# Substitutions in a minibinder against a SmpA/OmlA lipoprotein

The target is a lipoprotein SmpA/OmlA domain-containing protein from Hydrogenophaga.

Target sequence: MHPLFKRHFLALIASTLLLTACGGSDNEELHSKDLYGAYEVVTEGMSLTQLKTVIGTEPAGSRADGDDITIYTWVADEGSYLETTLHVNLQADYGVVGKTVLGPSGHKTASYL

Starting minibinder: QSLRGKRFNATADVYPWKDKNGNRIYNIAVDLEDEEGEEYQLVVTIRLPADVDPLSRSELRDILEAALRALGIDADVTLSRESSFFQ

Here is the predicted structure of the unmutated complex.
């Protein structure tokens, strides 16, 4: 009974995830409030994978800053007066060491170095 | 000599990056302070096609000062030590 129940339960979970994935494209757009919210949640030591989960999308681009830091950038409301960017500094083998949000509601920055 | 209106000190922090098409983007946080100590914030974005050379520090400062002057803001722009540029 338990093995068949677990297999049945896993099949239902897989079906549910497929339906969610089909609707995921509607959630790819970032809005200014999403990046200001993400700024408050991003904390020192987060990995890029954790950042992608918290923000909900892939970064729009990046830049190397010296040998050890990569700065990843997310953009919301691109091309409009609401355009907002979140820049997150990741140090190799550590994670987040800085964050900056720029947009119509002002700019904020934090450094953990 | 400054134009009529308030005089400002401006500090700019520059956040350069490349998008997936290779365009160079400069997101710039500008903090203005007038003679009375009142503070204002604005954001400037510059987008360059991938085949255009990156802006130097002095070119970017000059563009910011000119843009502010066109808005009636007479400011000396200082790029912060934390500003980053393409190498």
């Amino acid at each position: 009974m338990h093995p068949l129940f677990k297999r049945h339960f896993l099949a239902l979970i897989a079906s549910t995830l497929l339906l969610t994935a089909c609707g995921g494209s509607d959630n790819e757009e970032l809005h200014s409030k999403d990046l200001y919210g993400a700024y408050e949640v991003v904390t020192e030591g987060m990995s890029l994978t954790q950042l992608k989960t918290v923000i909900g999308t892939e970064p729009a681009g990046s830049r190397a800053d010296g040998d050890d830091i990569t700065i990843y950038t997310w953009v919301a409301d691109e091309g409009s007066y609401l355009e907002t960017t979140l820049h997150v500094n990741l140090q190799a083998d550590y994670g987040v060491v800085g964050k900056t949000v720029l947009g119509p509601s002002g700019h904020k920055t934090a450094s953990y170095l | 000599q400054s134009l009529r209106g308030k005089r400002f000190n401006a500090t700019a922090d520059v956040y350069p990056w490349k998008d997936k098409n290779g365009n160079r983007i400069y997101n710039i946080a500008v903090d203005l302070e007038d003679e009375e100590g009142e503070e204002y914030q604005l954001v400037v974005t510059i987008r360059l096609p991938a085949d255009v050379d990156p802006l130097s520090r002095s070119e970017l400062r000059d563009i910011l000062e000119a843009a502010l002057r066109a808005l009636g803001i007479d400011a000396d722009v200082t790029l912060s030590r934390e500003s980053s540029f393409f190498q």

All structures and effects on binding described here are computed predictions, not measurements.

1. The starting binder is the first parent, the design to beat. It receives alanine in place of Pro16, methionine in place of Lys20 and alanine in place of Val43. Pro16 rests against the target's Arg63, Lys20 grazes its Pro59 and Ala60, and Val43 lies on its Gly103. The variant underperforms in silico. The binder shifts: Ala16 hardly reaches Arg63, Met20 only brushes Ala60, Ala43 meets the target's Leu102, and binder Asn27 loses its hydrogen bond to target His87. Thinner packing may contribute, but no single substitution can be blamed.

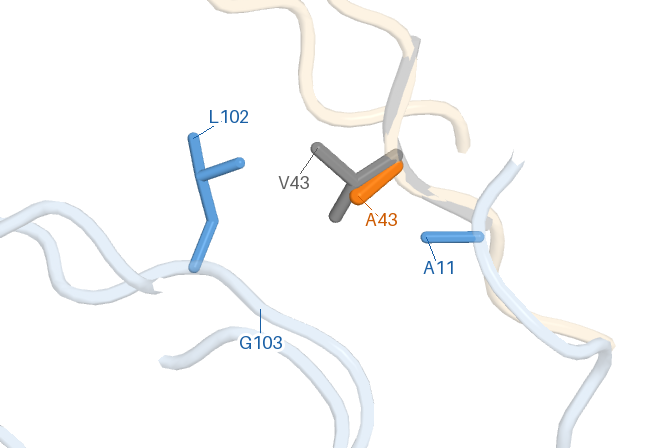
Alanine in place of Val43 near target Leu102 and Gly103, with the old side chain gray, the new one orange and target residues blue. Each close-up shows one of several predicted models, with close polar atoms joined by dashes; the text goes by what most predictions agree on, which may be fewer bonds.

2. Tyrosine goes in place of Pro16, which contacts the target's Arg63. This is a poorer predicted binder. Tyr16 still lies against Arg63, but the binder moves, breaking the hydrogen bonds from its Lys18 backbone to target Ser62 and from its Asn27 to target His87. Proline may hold this strand in a shape that suits the target.

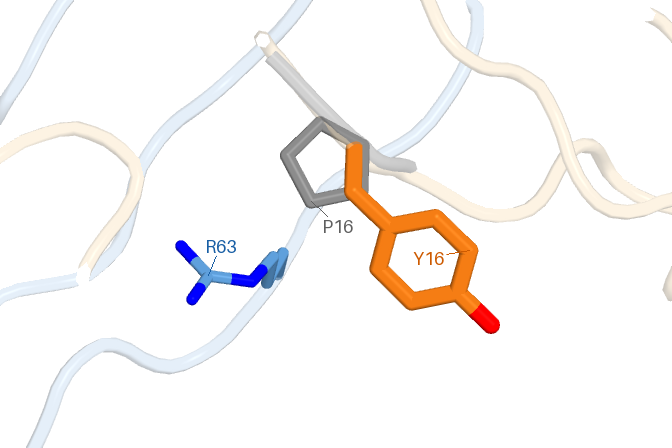
Tyrosine in place of Pro16, beside target Arg63.

3. This trial combines glutamate in place of Lys18, aspartate in place of Asn27 and isoleucine in place of Leu42. Lys18 pairs with the backbone of target Ser62, Asn27 nestles against target Thr85 and His87 and hydrogen-bonds to the latter, and Leu42 skims target His107. The combination comes out behind in the prediction. In the shifted pose, Glu18 keeps the backbone bond and Ile42 makes little contact. Asp27 hydrogen-bonds to both Thr85 and His87 but sits near the target's Glu83, so repulsion between negative charges may outweigh the added bonding.

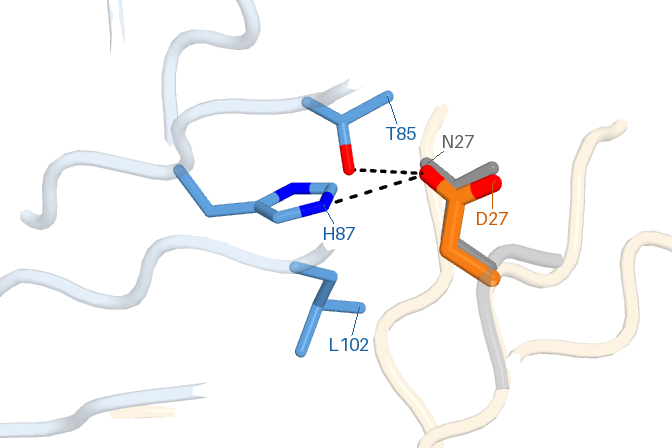
Aspartate in place of Asn27, with target Thr85, His87 and Leu102.

4. The binder takes tyrosine in place of Asp19, glutamine in place of Val30 and serine in place of Gln41. Asp19 grazes target Ala60 and Val30 grazes target His107, while Gln41 lies against His107 and hydrogen-bonds to it. These substitutions are expected to reduce affinity greatly. No reliable binding arrangement emerges, so the cause is uncertain. Serine may be too short to replace Gln41, and a polar residue at position 30 could disturb the fold.

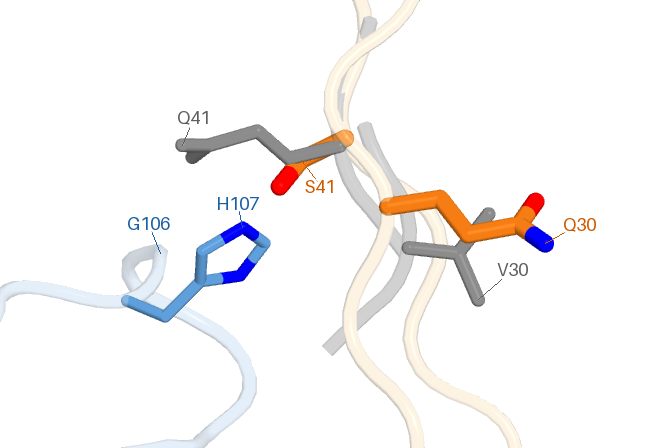
Serine in place of Gln41 and glutamine in place of Val30, overlaid on the parent's pose near target Gly106 and His107.

5. Leucine is tried in place of Phe85, a loop residue whose backbone hydrogen-bonds to target Arg63. Predicted binding is essentially unchanged, and the parent stays. Leu85 has only a glancing contact with Arg63, suggesting that neither the ring nor that bond is essential.

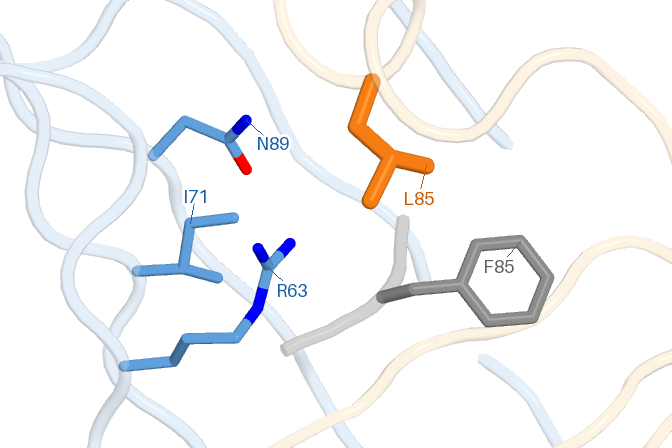
Leucine in place of Phe85, with target Arg63, Ile71 and Asn89.

6. Next come threonine in place of Asn27, glycine in place of Gln41 and asparagine in place of Phe85. The original residues hydrogen-bond to the target's His87, His107 and Arg63, respectively. The variant falls far behind in the prediction. It has no dependable pose to inspect, but altering both histidine partners at once could be costly, and glycine also tends to destabilize a strand.

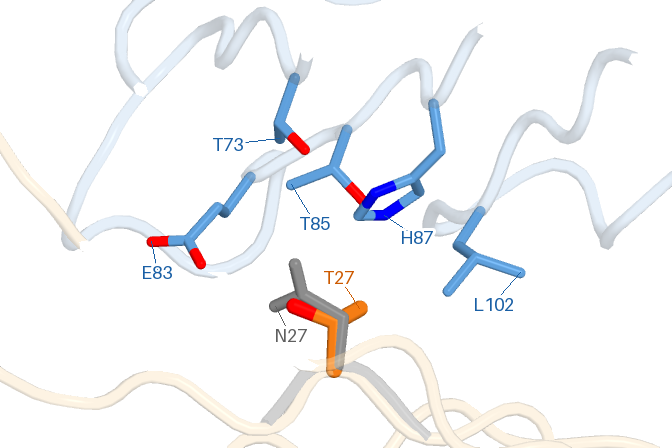
Threonine in place of Asn27, overlaid on the parent's pose near target Glu83, Thr85 and His87.

7. Arginine is put in place of Tyr15, whose ring lies across the target's His87, Thr100 and Leu102. The result underperforms in silico. As the binder shifts, Arg15 keeps His87 and hydrogen-bonds to Thr100 but loses Leu102, while binder Ser84 gains a hydrogen bond to target Arg63. A flat ring probably covers this partly hydrophobic patch better than a flexible, charged chain.

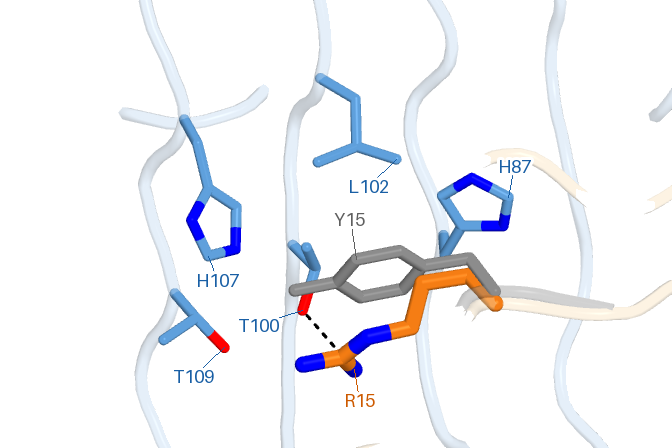
Arginine in place of Tyr15, with target His87, Thr100 and Leu102.

8. Alanine goes in place of Ser84, a loop residue that only brushes target Arg63. The variant outperforms in silico and becomes the parent. Ala84 is just as peripheral, but the pose adjusts and the backbone of binder Pro16 gains a hydrogen bond to Arg63. The benefit is therefore probably indirect.

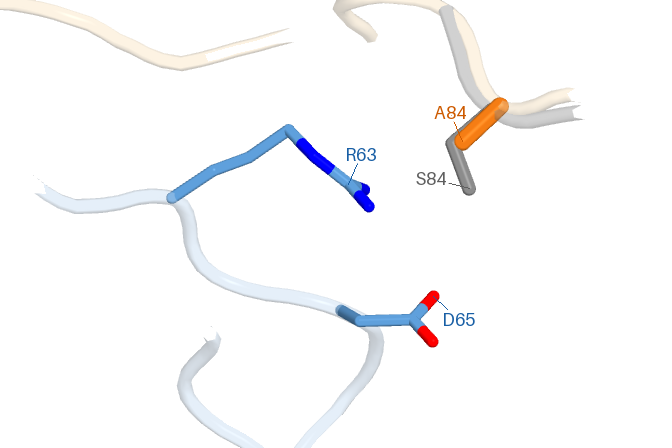
Alanine in place of Ser84, near target Arg63 and Asp65.

9. The new parent receives leucine in place of Phe86, which rests on target Arg63. This substitution is expected to reduce affinity. Leu86 makes no lasting contact with the target. An aromatic face can lie against arginine's flat, charged group, an interaction that leucine presumably cannot replace.

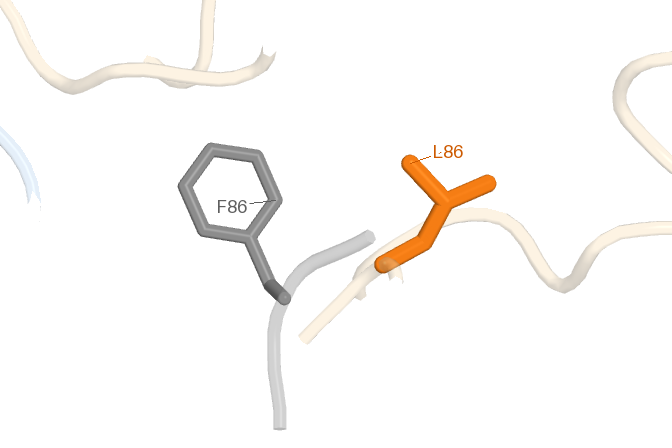
Leucine in place of the binder's Phe86.

10. Methionine is tried in place of Lys18, which pairs backbone to backbone with target Ser62. Variant and parent come out about level in the prediction, and the parent is kept. The bond survives a shift in pose, suggesting that the main chain matters more here than the positive charge.

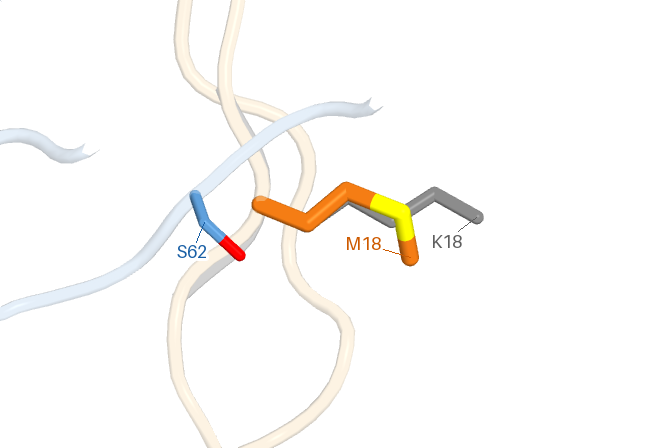
Methionine in place of Lys18, beside target Ser62.

11. Phenylalanine goes in place of Asp19, which lightly touches the target's Ala60 and Gly61. This is a much poorer predicted binder. No trustworthy pose is found, as with tyrosine here in trial 4. Aspartate may support the binder's local fold, or an aromatic ring may not fit at this edge. Position 19 alone could thus account for the earlier result.

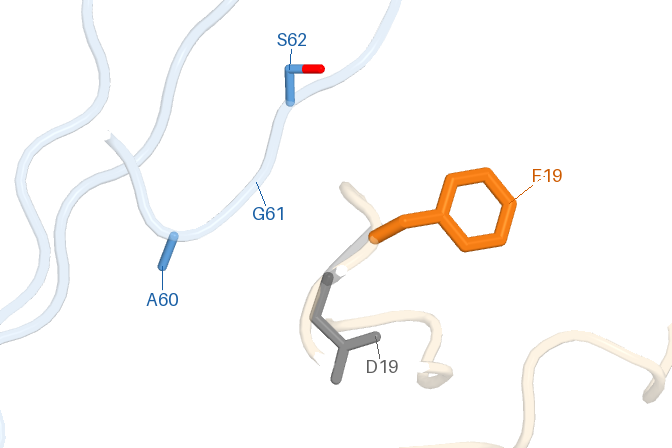
Phenylalanine in place of Asp19, overlaid on the parent's pose near target Ala60, Gly61 and Ser62.

12. The substitution is threonine in place of Ala29, whose methyl group sits against target His107. The variant underperforms by a wide margin in silico. Thr29 merely grazes target Leu102. The binder's Asp13 and Tyr15 pick up contacts with His107, but its Asp31 and Gln41 lose theirs, and its Val43 leaves Leu102. The branched side chain probably crowds a close-fitting spot and displaces its neighbours.

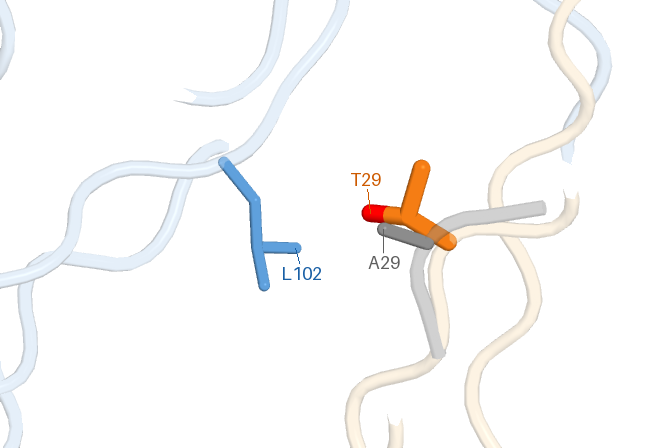
Threonine in place of Ala29, near target Leu102.

13. This trial brings arginine in place of Ile25, isoleucine in place of Val44 and glutamate in place of Arg69. None of the original residues contacts the target consistently. Together the substitutions are expected to reduce affinity. Arg25 forms a salt bridge with target Glu78, while the other two stay out of contact. The pose shifts, and binder Asn27 meets target Leu102 but loses its hydrogen bond to target His87. The salt bridge may not repay that rearrangement, or the fold may suffer.

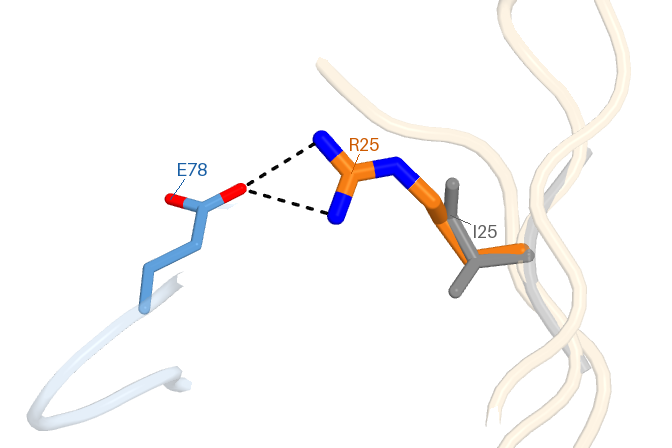
Arginine in place of Ile25, beside target Glu78.

14. The binder takes asparagine in place of Gln1, isoleucine in place of Leu3 and histidine in place of Tyr40, all at positions without a stable target contact. The variant is a better predicted binder and becomes the parent. The new residues also stay clear of the target, so contacts do not explain the gain, and no single substitution can be credited.

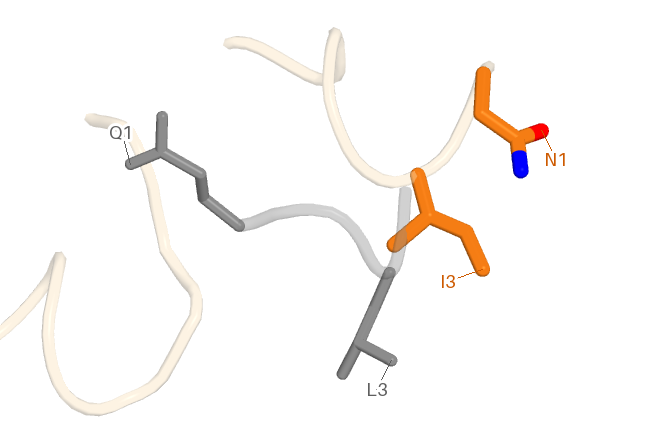
Asparagine in place of Gln1 and isoleucine in place of Leu3 on the binder.

15. Alanine in place of Val43 is now tried alone, in a parent where the valine lies on target Leu102. Expected affinity hardly changes, so the parent stands. The binder resettles with Ala43 on target Gly103, Asn27 on Leu102, and Thr45 hydrogen-bonded to target Glu83. These contacts may compensate for the smaller side chain. The loss in trial 1 may therefore have come from the other substitutions, although that parent was different.

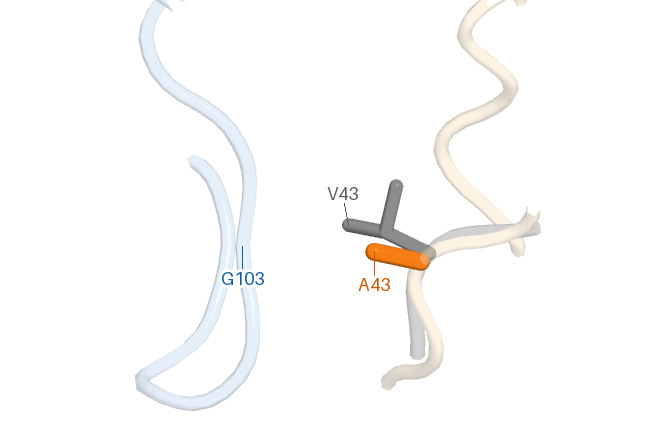
Alanine in place of Val43, beside target Gly103.

16. The substitutions are isoleucine in place of Val44, valine in place of Thr45 and arginine in place of Phe85. Val44 has no regular target contact, Thr45 skims target Glu83, and Phe85 now only brushes target Arg63. The variant comes out far behind in the prediction. Ile44 remains out of contact, Val45 and Arg85 touch the target only lightly, and the shifted pose separates binder Phe86 from Arg63. That loss echoes trial 9 and could reflect repulsion between the arginines, though the substitutions cannot be disentangled.

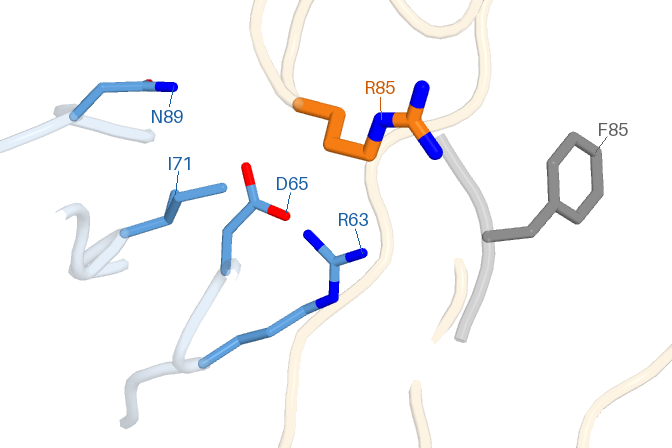
Arginine in place of Phe85, with target Arg63, Asp65, Ile71 and Asn89.

The best design comes from trial 14 and carries Asn1, Ile3, His40 and Ala84. It is a far better predicted binder than the start, with a confidently modelled interface.

Final minibinder: NSIRGKRFNATADVYPWKDKNGNRIYNIAVDLEDEEGEEHQLVVTIRLPADVDPLSRSELRDILEAALRALGIDADVTLSRESAFFQ

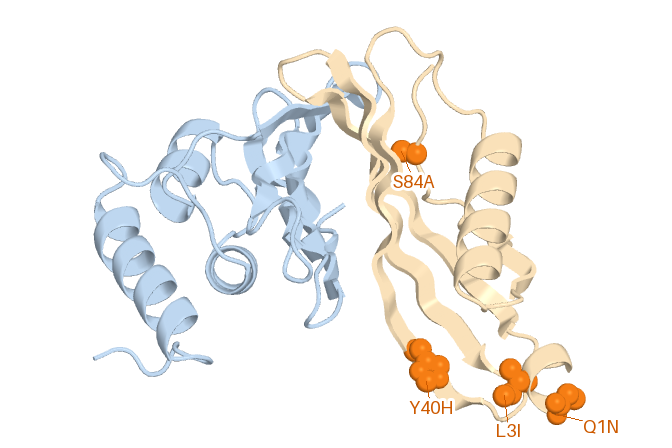
The final complex, with the target pale blue, the binder pale orange and side chains that differ from the start as orange spheres.

The predictions favor a binder whose strands fit closely against those of the target. On the binder's first strand, an aromatic Tyr15 covers target His87, Thr100 and Leu102, and Pro16 both rests on and hydrogen-bonds to target Arg63. Trp17, never varied, spans the target's Ala60 to Ser62, Thr73 and Val75. Position 18 pairs with Ser62 through its backbone and accepts lysine or methionine.

On the neighbouring strands, the predictions favor a neutral Asn27 against target Thr85 and His87, and a small Ala29 alongside Gln41 at target His107. Position 43 takes valine or alanine, and Arg47 forms salt bridges with target Glu78 and Glu83. In the tail, an aromatic Phe86 suits target Arg63, and alanine is preferred to serine at position 84.

The predictions argue against aromatic residues at binder positions 16 and 19, arginine at 15, threonine at 29 and leucine at 86. Less certainly, they disfavor placing like charges near the target's Glu83 or Arg63. A new hydrogen bond or salt bridge is no guarantee of better predicted binding when it comes at the expense of the existing fit.